The target is a phage Cro/CI transcriptional regulator from Bacilli, possibly a single domain of it.

Target sequence: MFDVSDIVAWFLIDNKAHRRTDNFVEPLTQMKLHKLLYYAQGVSLAAFDEPLFNNEILAWKHGPVVREIYDKYRGQTELNEEISEQTKEKCELVCQNEQACAVLEAVTQVYGNMSAWDLREQTHQEDPWKESYVVNGSEVIPQDLIADYFKREILVG

Starting binder sequence: RSAYERLSSNASREEKRDRLLSIIETQGRRYVERFGGDGADRERAEREMREMVERARPRVLLQFER

Backbone model:
């Protein structure tokens, strides 16, 4: 189980690598990052019975959000930062974990090609967000609710 | 009991792989249901879902063979 900043490091490096080989790959946006973090957590819980990261996920108007990441990137829409040595080290920690890498590859293939808007709309139709969202609130989406939903609706199908 | 559980650990690794592949397929079907429409549009969406699964499968398998 990682800190969410380690998982973000993986997504940033993965996006930058794809952009170097394909001019049509867009920069990762903060809105999309939050949705990918949510789905990565749910996939890990469903497939491995283990959370990917230890940070809480909140139910906001535009879908699930990780507060620590929102605070870090406040005011930024596109995540165009240069990859620091610390970011590389965090990504390497994640890459050494077989299960984490498998989750992140799966999430990238399945959800990474959806727009942030489509991901937002999808989260709005799913029990974890729907049951946790309070207008103008910042309610935590319970990890057990995420796990139960993903096992029931995403894993089993 | 304990020895049985250790043997299940190996099957559990393959089961974890298969769960990830199942999740990939399920999300592809949900995408088709949301955006697929009817007739030719549905066939296109189903083809796109199949192609997504084919791209994802080797990447997932490599993670479990490292």
């Amino acid at each position: 189980m990682f800190d969410v900043s380690d998982i973000v490091a993986w997504f940033l490096i993965d996006n930058k690598a794809h952009r170097r080989t394909d001019n049509f790959v867009e920069p990762l946006t903060q809105m999309k990052l939050h949705k990918l973090l949510y789905y990565a957590q749910g996939v890990s819980l469903a497939a491995f019975d283990e959370p990917l990261f230890n940070n809480e996920i909140l139910a906001w108007k535009h879908g699930p959000v990780v507060r620590e990441i929102y605070d870090k990137y406040r005011g930024q829409t596109e995540l165009n930062e240069e990859i620091s040595e610390q970011t590389k080290e965090k990504c390497e920690l994640v890459c050494q974990n077989e299960q984490a890498c498998a989750v992140l590859e799966a999430v990238t293939q399945v959800y990474g090609n959806m727009s942030a808007w489509d991901l937002r709309e999808q989260t709005h139709q799913e029990d974890p967000w729907k049951e946790s969202y309070v207008v103008n609130g910042s309610e935590v989406i319970p990890q057990d609710l995420i796990a139960d939903y993903f096992k029931r609706e995403i894993l089993v199908g | 009991r304990s020895a049985y559980e250790r043997l299940s650990s190996n099957a559990s690794r393959e089961e974890k792989r298969d769960r990830l592949l199942s999740i990939i397929e399920t999300q592809g079907r949900r995408y088709v249901e949301r955006f697929g429409g009817d007739g030719a549009d549905r066939e296109r969406a189903e083809r796109e879902m199949r192609e997504m699964v084919e791209r994802a499968r080797p990447r997932v398998l490599l993670q479990f063979e490292r």

All structures and binding effects here are model predictions, and experiments might show something different.

## Round 1: Positions 13, 30 and 56

The binder takes three changes: Arg13 to Gln, Arg30 to Asn and Ala56 to Ile. On the target, Arg13 forms a salt bridge with Glu98, Ala56 rests on Gln109, and Arg30 pairs with Glu126, hydrogen-bonds to Tyr149 and touches Ile154.

The variant comes out behind in the prediction and cannot be placed reliably. Lost charge pairing or crowding at position 56 could be responsible. The starting design remains the reference, the best so far.

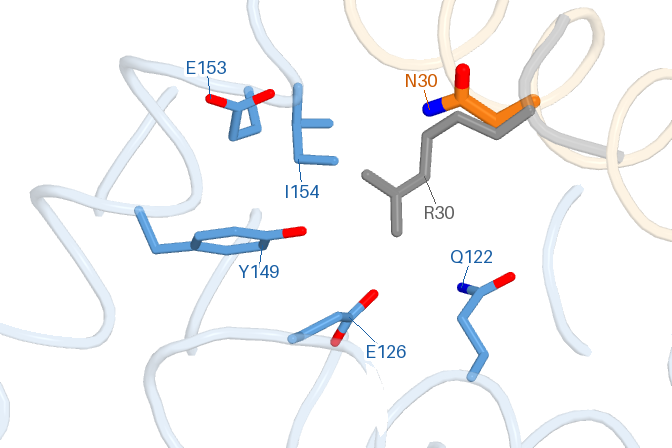
Arg30 to Asn near target Glu126, Tyr149 and Ile154, with the old side chain gray, the new one orange and target residues blue. Here and below, any dashes link polar atoms that lie close in one sampled model; the text goes by what most predictions agree on, which may be fewer bonds.

## Round 2: Position 27

Binder Gln27, in helix 2, changes to Ile. The glutamine lies against target Val110 and Tyr111 and hydrogen-bonds to Gln122.

The calculation favors this change, and it enters the reference. Ile27 gives up the hydrogen bond but keeps both packing partners and adds target Ile154. A nonpolar side chain probably suits this hydrophobic patch better than an amide, which is costly to strip of water.

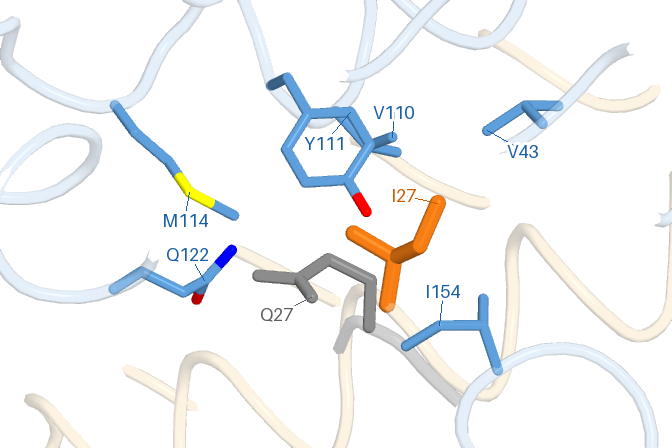
Gln27 to Ile among target Val110, Tyr111, Gln122 and Ile154.

## Round 3: Positions 22 and 30

Binder Ser22 changes to Arg, and Arg30 to Lys. Ser22 only grazes target Leu155, while Arg30 now engages target Tyr149, Glu153 and Ile154.

The pair is predicted to be advantageous and is carried forward. Arg22 hydrogen-bonds to the backbone of target Leu155 and Val156. Lys30 loses Tyr149 but keeps Ile154 and a salt bridge with Glu153. Arginine's reach toward the target's C-terminal backbone may help, though this round cannot separate the changes.

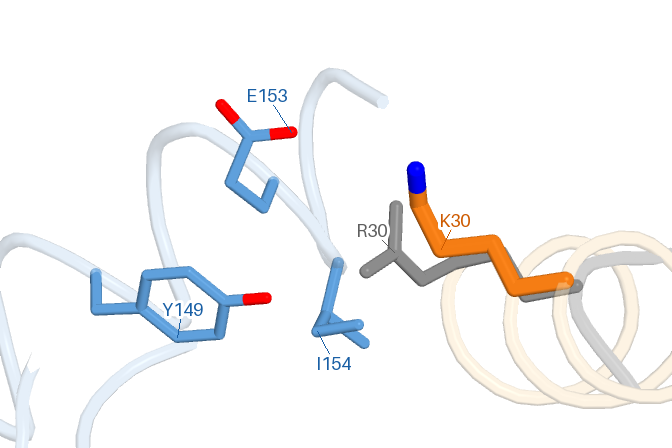
Arg30 to Lys beside target Tyr149, Glu153 and Ile154.

## Round 4: Positions 49, 58 and 63

In binder helix 3, Met49 changes to Lys, Pro58 to Ala and Gln63 to Glu. Met49 brushes target Val110 and Met114, Pro58 has no lasting partner, and Gln63 lies against target Cys101, Ala102 and Glu105.

This set comes out far ahead in the prediction and becomes the reference. Neither Lys49 nor Ala58 holds a contact, and Glu63 keeps Cys101 and Ala102 while sitting near the like-charged Glu105. Elsewhere, binder Arg34 gains target Asp118 and binder Phe35 gains target Met114. The changed residues' own contacts do not explain the gain. Removing a proline may steady the helix, but no change is tested alone.

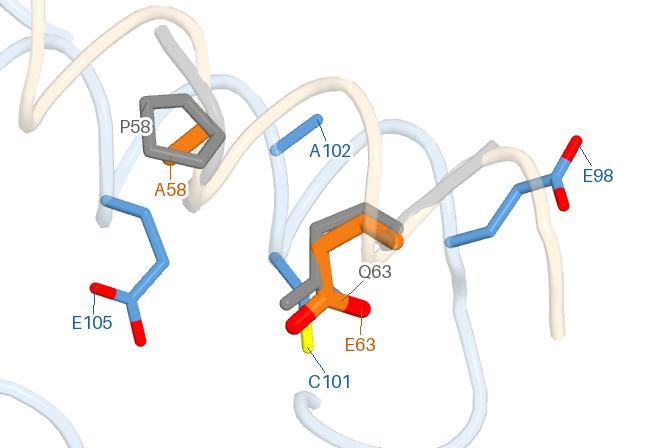
Gln63 to Glu and Pro58 to Ala, with target Glu98, Cys101, Ala102 and Glu105.

## Round 5: Positions 19, 35 and 52

Binder Arg19 changes to Trp, Phe35 to Ser and Met52 to Ser. On the target, Arg19 packs against Ala47 and Leu155, Phe35 covers Met114 and Asp118, and Met52 skims Gln109 and Val110.

The calculation strongly disfavors the combination, giving no dependable pose, and it is dropped. Tryptophan may be too bulky, while the serines remove nonpolar surface.

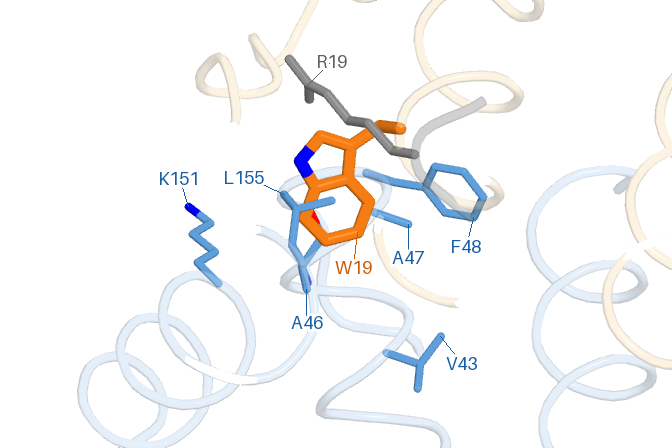
Arg19 to Trp near target Ala47 and Leu155, with the variant laid onto the reference pose.

## Round 6: Position 30

Binder Lys30, now touching only target Ile154, changes back to Arg.

The reversal is predicted to be tolerated, without a clear gain, so Lys30 stays. Arg30 keeps Ile154 and hydrogen-bonds to target Tyr149 and the Glu153 backbone, while binder Arg22 loses its backbone hydrogen bonds. Either long, positive side chain seems to serve, which points to Arg22 as the likelier contributor in round 3.

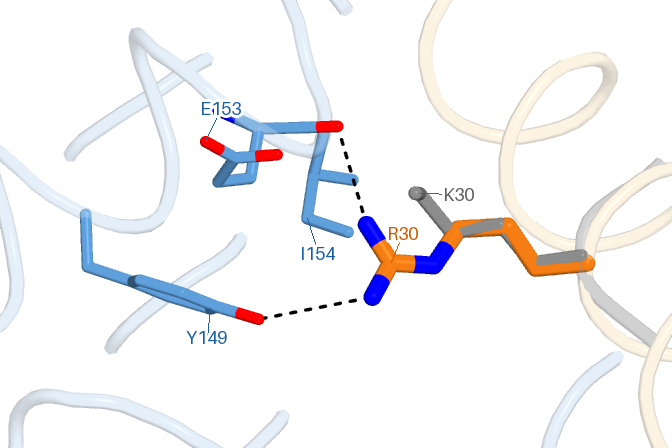
Lys30 to Arg beside target Tyr149, Glu153 and Ile154.

## Round 7: Positions 8 and 64

Binder Ser8 changes to Gly, and Phe64 to Ser. Ser8 touches target Asp49, and Phe64 nestles against target Phe48, Glu98 and Ala102.

The variant falls far behind in the prediction and is discarded. Gly8 hardly reaches Asp49, and Ser64 has no stable partner. Losing the aromatic ring from a largely nonpolar patch is a plausible cause, although glycine could also loosen helix 1.

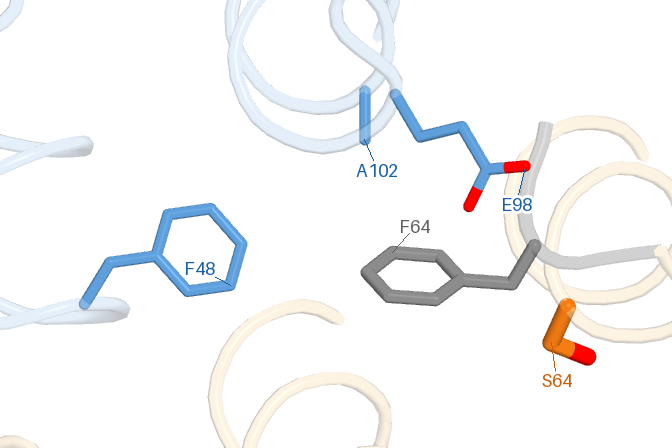
Phe64 to Ser near target Phe48, Glu98 and Ala102.

## Round 8: Position 29

Binder Arg29, which hydrogen-bonds to the backbone of the target's terminal Gly157, changes to Ser.

The prediction is essentially unchanged, and the reference keeps Arg29. Ser29 makes no lasting contact, so this bond appears dispensable, perhaps because a chain end is mobile and exposed to water.

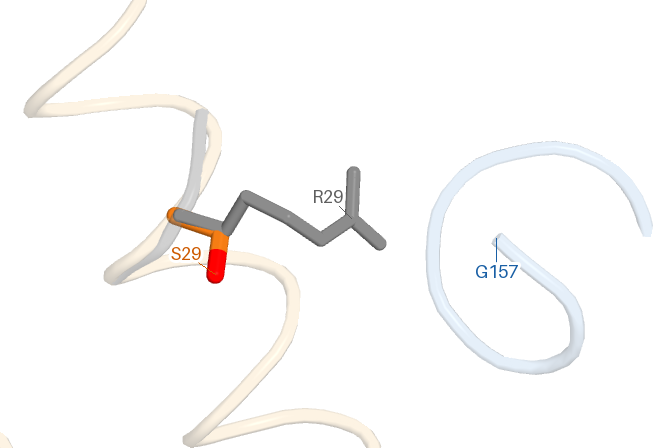
Arg29 to Ser near target Gly157.

## Round 9: Position 27

Binder Ile27, packed against target Val110, Tyr111 and Ile154, changes to Pro.

This is predicted to be highly damaging and is not kept. The binder adopts a different pose, with Pro27 out of steady contact. Proline lacks the backbone hydrogen that a helix needs, so it probably distorts helix 2 as well as vacating the patch.

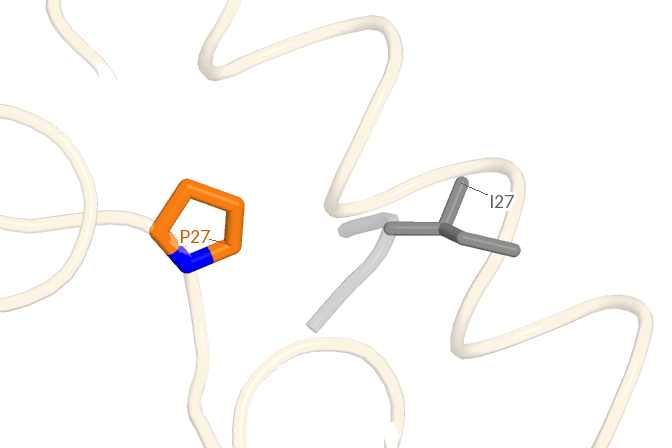
Ile27 to Pro, with the old binder laid onto the new pose and no target residue close enough to draw.

## Round 10: Positions 16, 22 and 34

Binder Lys16 changes to Leu, Arg22 to Asp and Arg34 to Gln. On the target, Lys16 lies on Phe48, Arg22 binds the Leu155 and Val156 backbone, and Arg34 forms a salt bridge with Asp118 and hydrogen bonds to its backbone and Gln122.

The trio is strongly disfavored by the calculation and set aside. No reliable complex emerges. Each change removes a positive charge facing an acidic target, which may explain the loss.

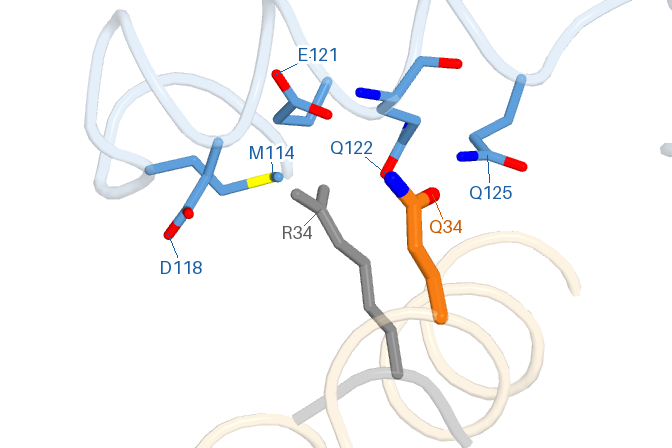
Arg34 to Gln near target Asp118, Glu121 and Gln122.

## Round 11: Positions 13, 27 and 34

Binder Arg13 changes to Asn, Ile27 to Val and Arg34 to Gln. The arginines pair with target Glu98 and Asp118 respectively, and Ile27 spans target Val110, Tyr111 and Ile154.

The prediction puts this variant behind, so the reference stands. Asn13 hydrogen-bonds to target Gln99 instead, Val27 no longer reaches Ile154, and Gln34 just grazes target Gln122. Lost salt bridges and thinner packing could both contribute.

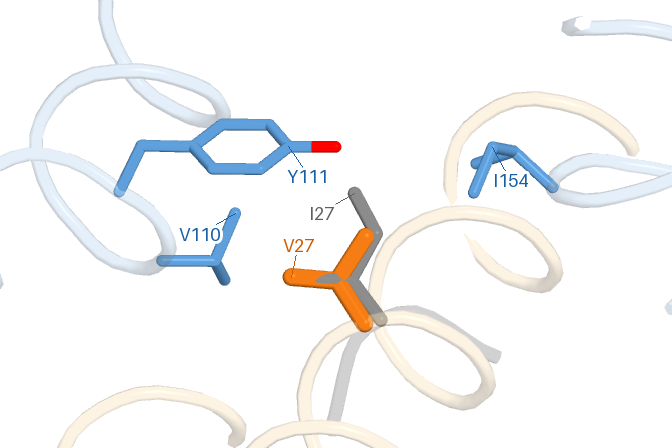
Ile27 to Val among target Val110, Tyr111 and Ile154.

## Round 12: Position 22

Binder Arg22, hydrogen-bonded to the backbone of target Leu155 and Val156, changes to Glu.

This single change is predicted to be severely damaging and is rejected. Glu22 scarcely meets Leu155, and binder Leu20, Ile23 and Lys30 also lose packing contacts. A carboxylate cannot donate hydrogen bonds to backbone carbonyls, and the target's acidic C-terminal region probably repels it.

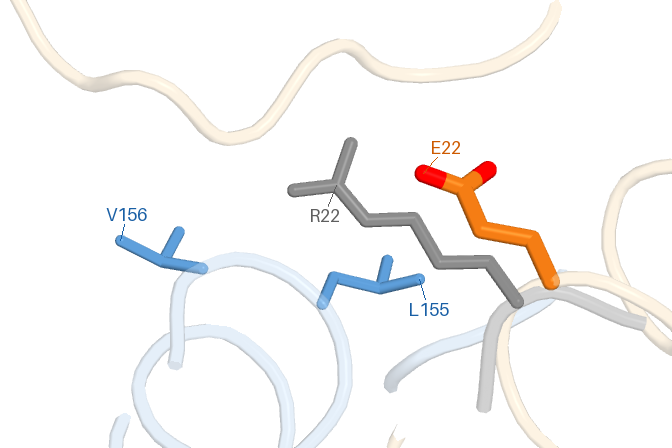
Arg22 to Glu beside target Leu155 and Val156.

## Round 13: Position 8

Binder Ser8, which touches target Asp49, changes to Asp.

The calculation shows no clear preference, and Ser8 stays. Asp8 has no steady partner, so the contact seems to matter little. That makes Phe64 the stronger suspect in round 7, though a separate cost of glycine remains possible.

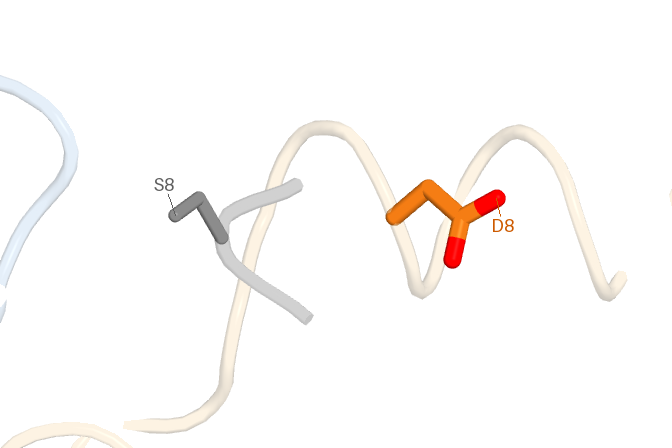
Ser8 to Asp, with the old binder laid onto the new pose and no target residue near enough to draw.

## Round 14: Positions 13, 22 and 34

Binder Arg13 changes to Asn, Arg22 to Tyr and Arg34 to Glu. In that order, the arginines engage target Glu98, the Leu155 and Val156 backbone, and Asp118 with Gln122.

The design comes out far behind in the prediction and is dropped. Its placement is uncertain. Charge is again a likely factor, since the arginines are gone and Glu34 would face the target's negative Asp118.

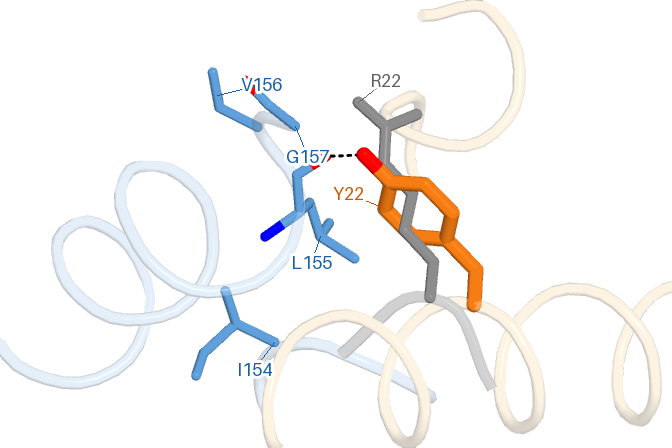
Arg22 to Tyr near target Ile154, Leu155, Val156 and Gly157.

## Round 15: Position 63

Binder Glu63 changes to Ala. The glutamate touches target Cys101 and Ala102 and lies close to Glu105.

Alanine is predicted to be tolerated but no better, so Glu63 remains. Ala63 contacts only Ala102. Reduced packing may offset reduced repulsion, and the gain in round 4 seems not to depend on glutamate here.

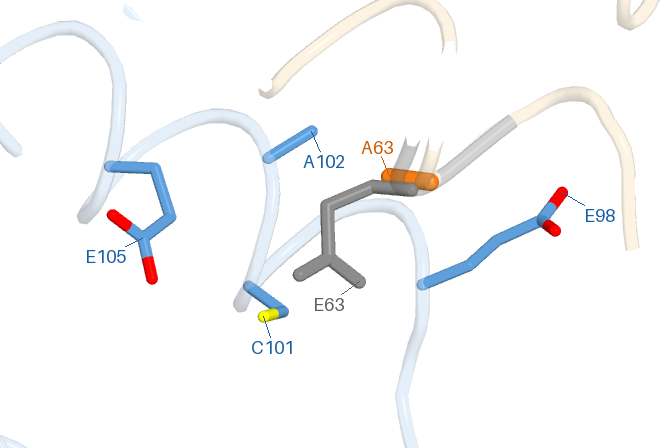
Glu63 to Ala near target Cys101, Ala102 and Glu105.

## Round 16: Positions 27 and 66

Binder Ile27 changes to Tyr, and Arg66 to Met. Ile27 sits among target Val110, Tyr111 and Ile154, while the terminal Arg66 only brushes target Cys95, Glu98 and Cys101.

The calculation heavily disfavors the pair, which yields no trustworthy pose and is not adopted. Tyrosine may overfill the space that isoleucine fits, though the lost charge at position 66 could also count.

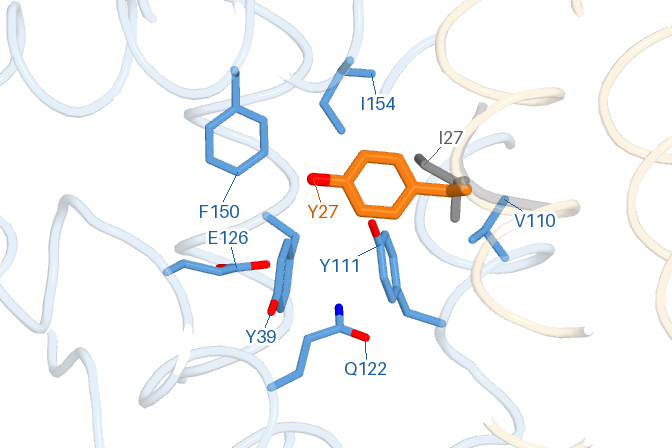
Ile27 to Tyr among target Val110, Tyr111, Phe150 and Ile154.

## Round 17: Positions 29 and 56

Binder Arg29 changes to His, and Ala56 to Ile. Arg29 bonds to the backbone of target Gly157, and Ala56 rests against target Gln109.

Together they are predicted to be very damaging, with no convincing pose, and the reference holds. Arg29 appeared dispensable in round 8, and Ile56 also featured in the setback of round 1. Crowding by isoleucine against the target helix is therefore plausible, though never tested alone.

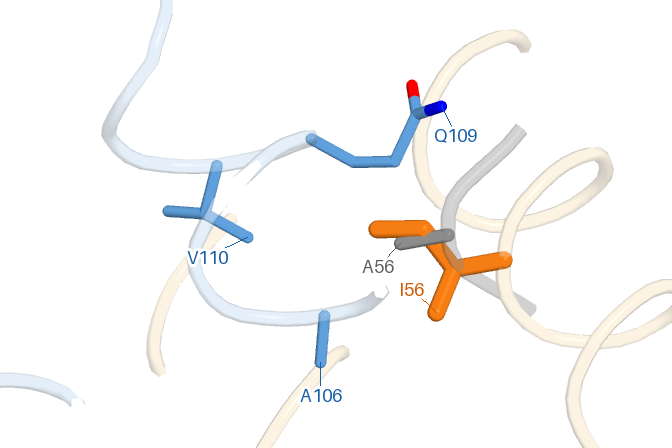
Ala56 to Ile facing target Ala106, Gln109 and Val110.

## Round 18: Positions 8, 19 and 23

Binder Ser8 changes to Gly, Arg19 to Gln and Ile23 to Ala. On the target, Ser8 touches Asp49, Arg19 lies on Ala47 and Leu155, and Ile23 fills the space among Val43, Ala46, Ala47, Ile154 and Leu155.

The variant lands far behind in the prediction and is not kept. Gly8 loses its contact, Gln19 retains Leu155 and hydrogen-bonds to the Ala47 backbone, and Ala23 reaches only Ile154. An emptied hydrophobic pocket is a likely cause, but the other changes may contribute.

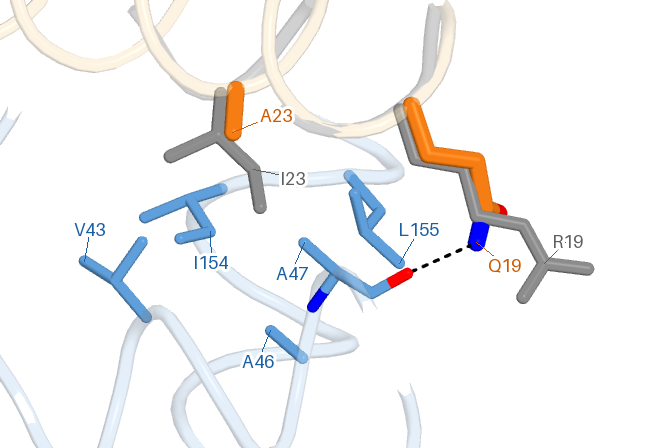
Ile23 to Ala and Arg19 to Gln near target Val43, Ala46, Ala47, Ile154 and Leu155.

## What the predictions favor

The best design is the reference from round 4, which comes out far ahead of the start and has a confidently predicted interface. It carries Ser22 to Arg, Gln27 to Ile, Arg30 to Lys, Met49 to Lys, Pro58 to Ala and Gln63 to Glu.

Final binder sequence: RSAYERLSSNASREEKRDRLLRIIETIGRKYVERFGGDGADRERAEREKREMVERARARVLLEFER

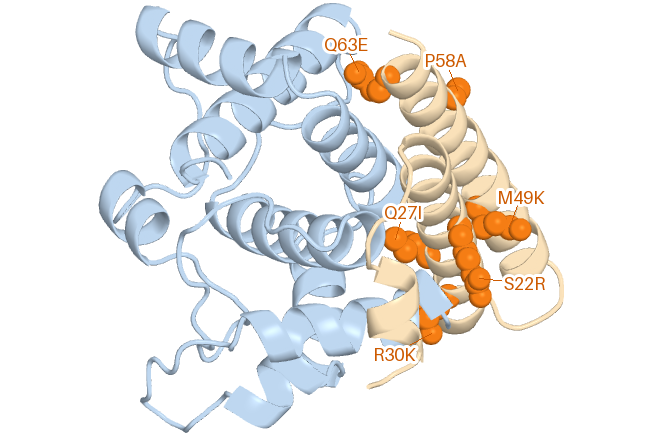
The final complex, with the target pale blue, the binder pale orange and side chains that differ from the start as orange spheres.

The predictions favor a closely fitted hydrophobic center on binder helices 2 and 3. The clearest case is Ile27 against target Val110, Tyr111 and Ile154. Grouped changes also suggest keeping Ile23 in the pocket around target Val43 and Leu155, Phe64 against target Phe48, and a small residue at binder position 56.

Around that center, long positive side chains appear preferred: binder Arg22 at the target's C-terminal backbone, Lys or Arg at position 30 over target Ile154 and, less certainly, Arg13 and Arg34 opposite target Glu98 and Asp118. Binder positions 8, 29 and 63 each accept the substitution tested alone.

The calculations argue most directly against a negative charge at binder position 22 and proline at 27. They also caution against shrinking the hydrophobic anchors, adding bulk at 27 or 56, and removing several positive charges at once.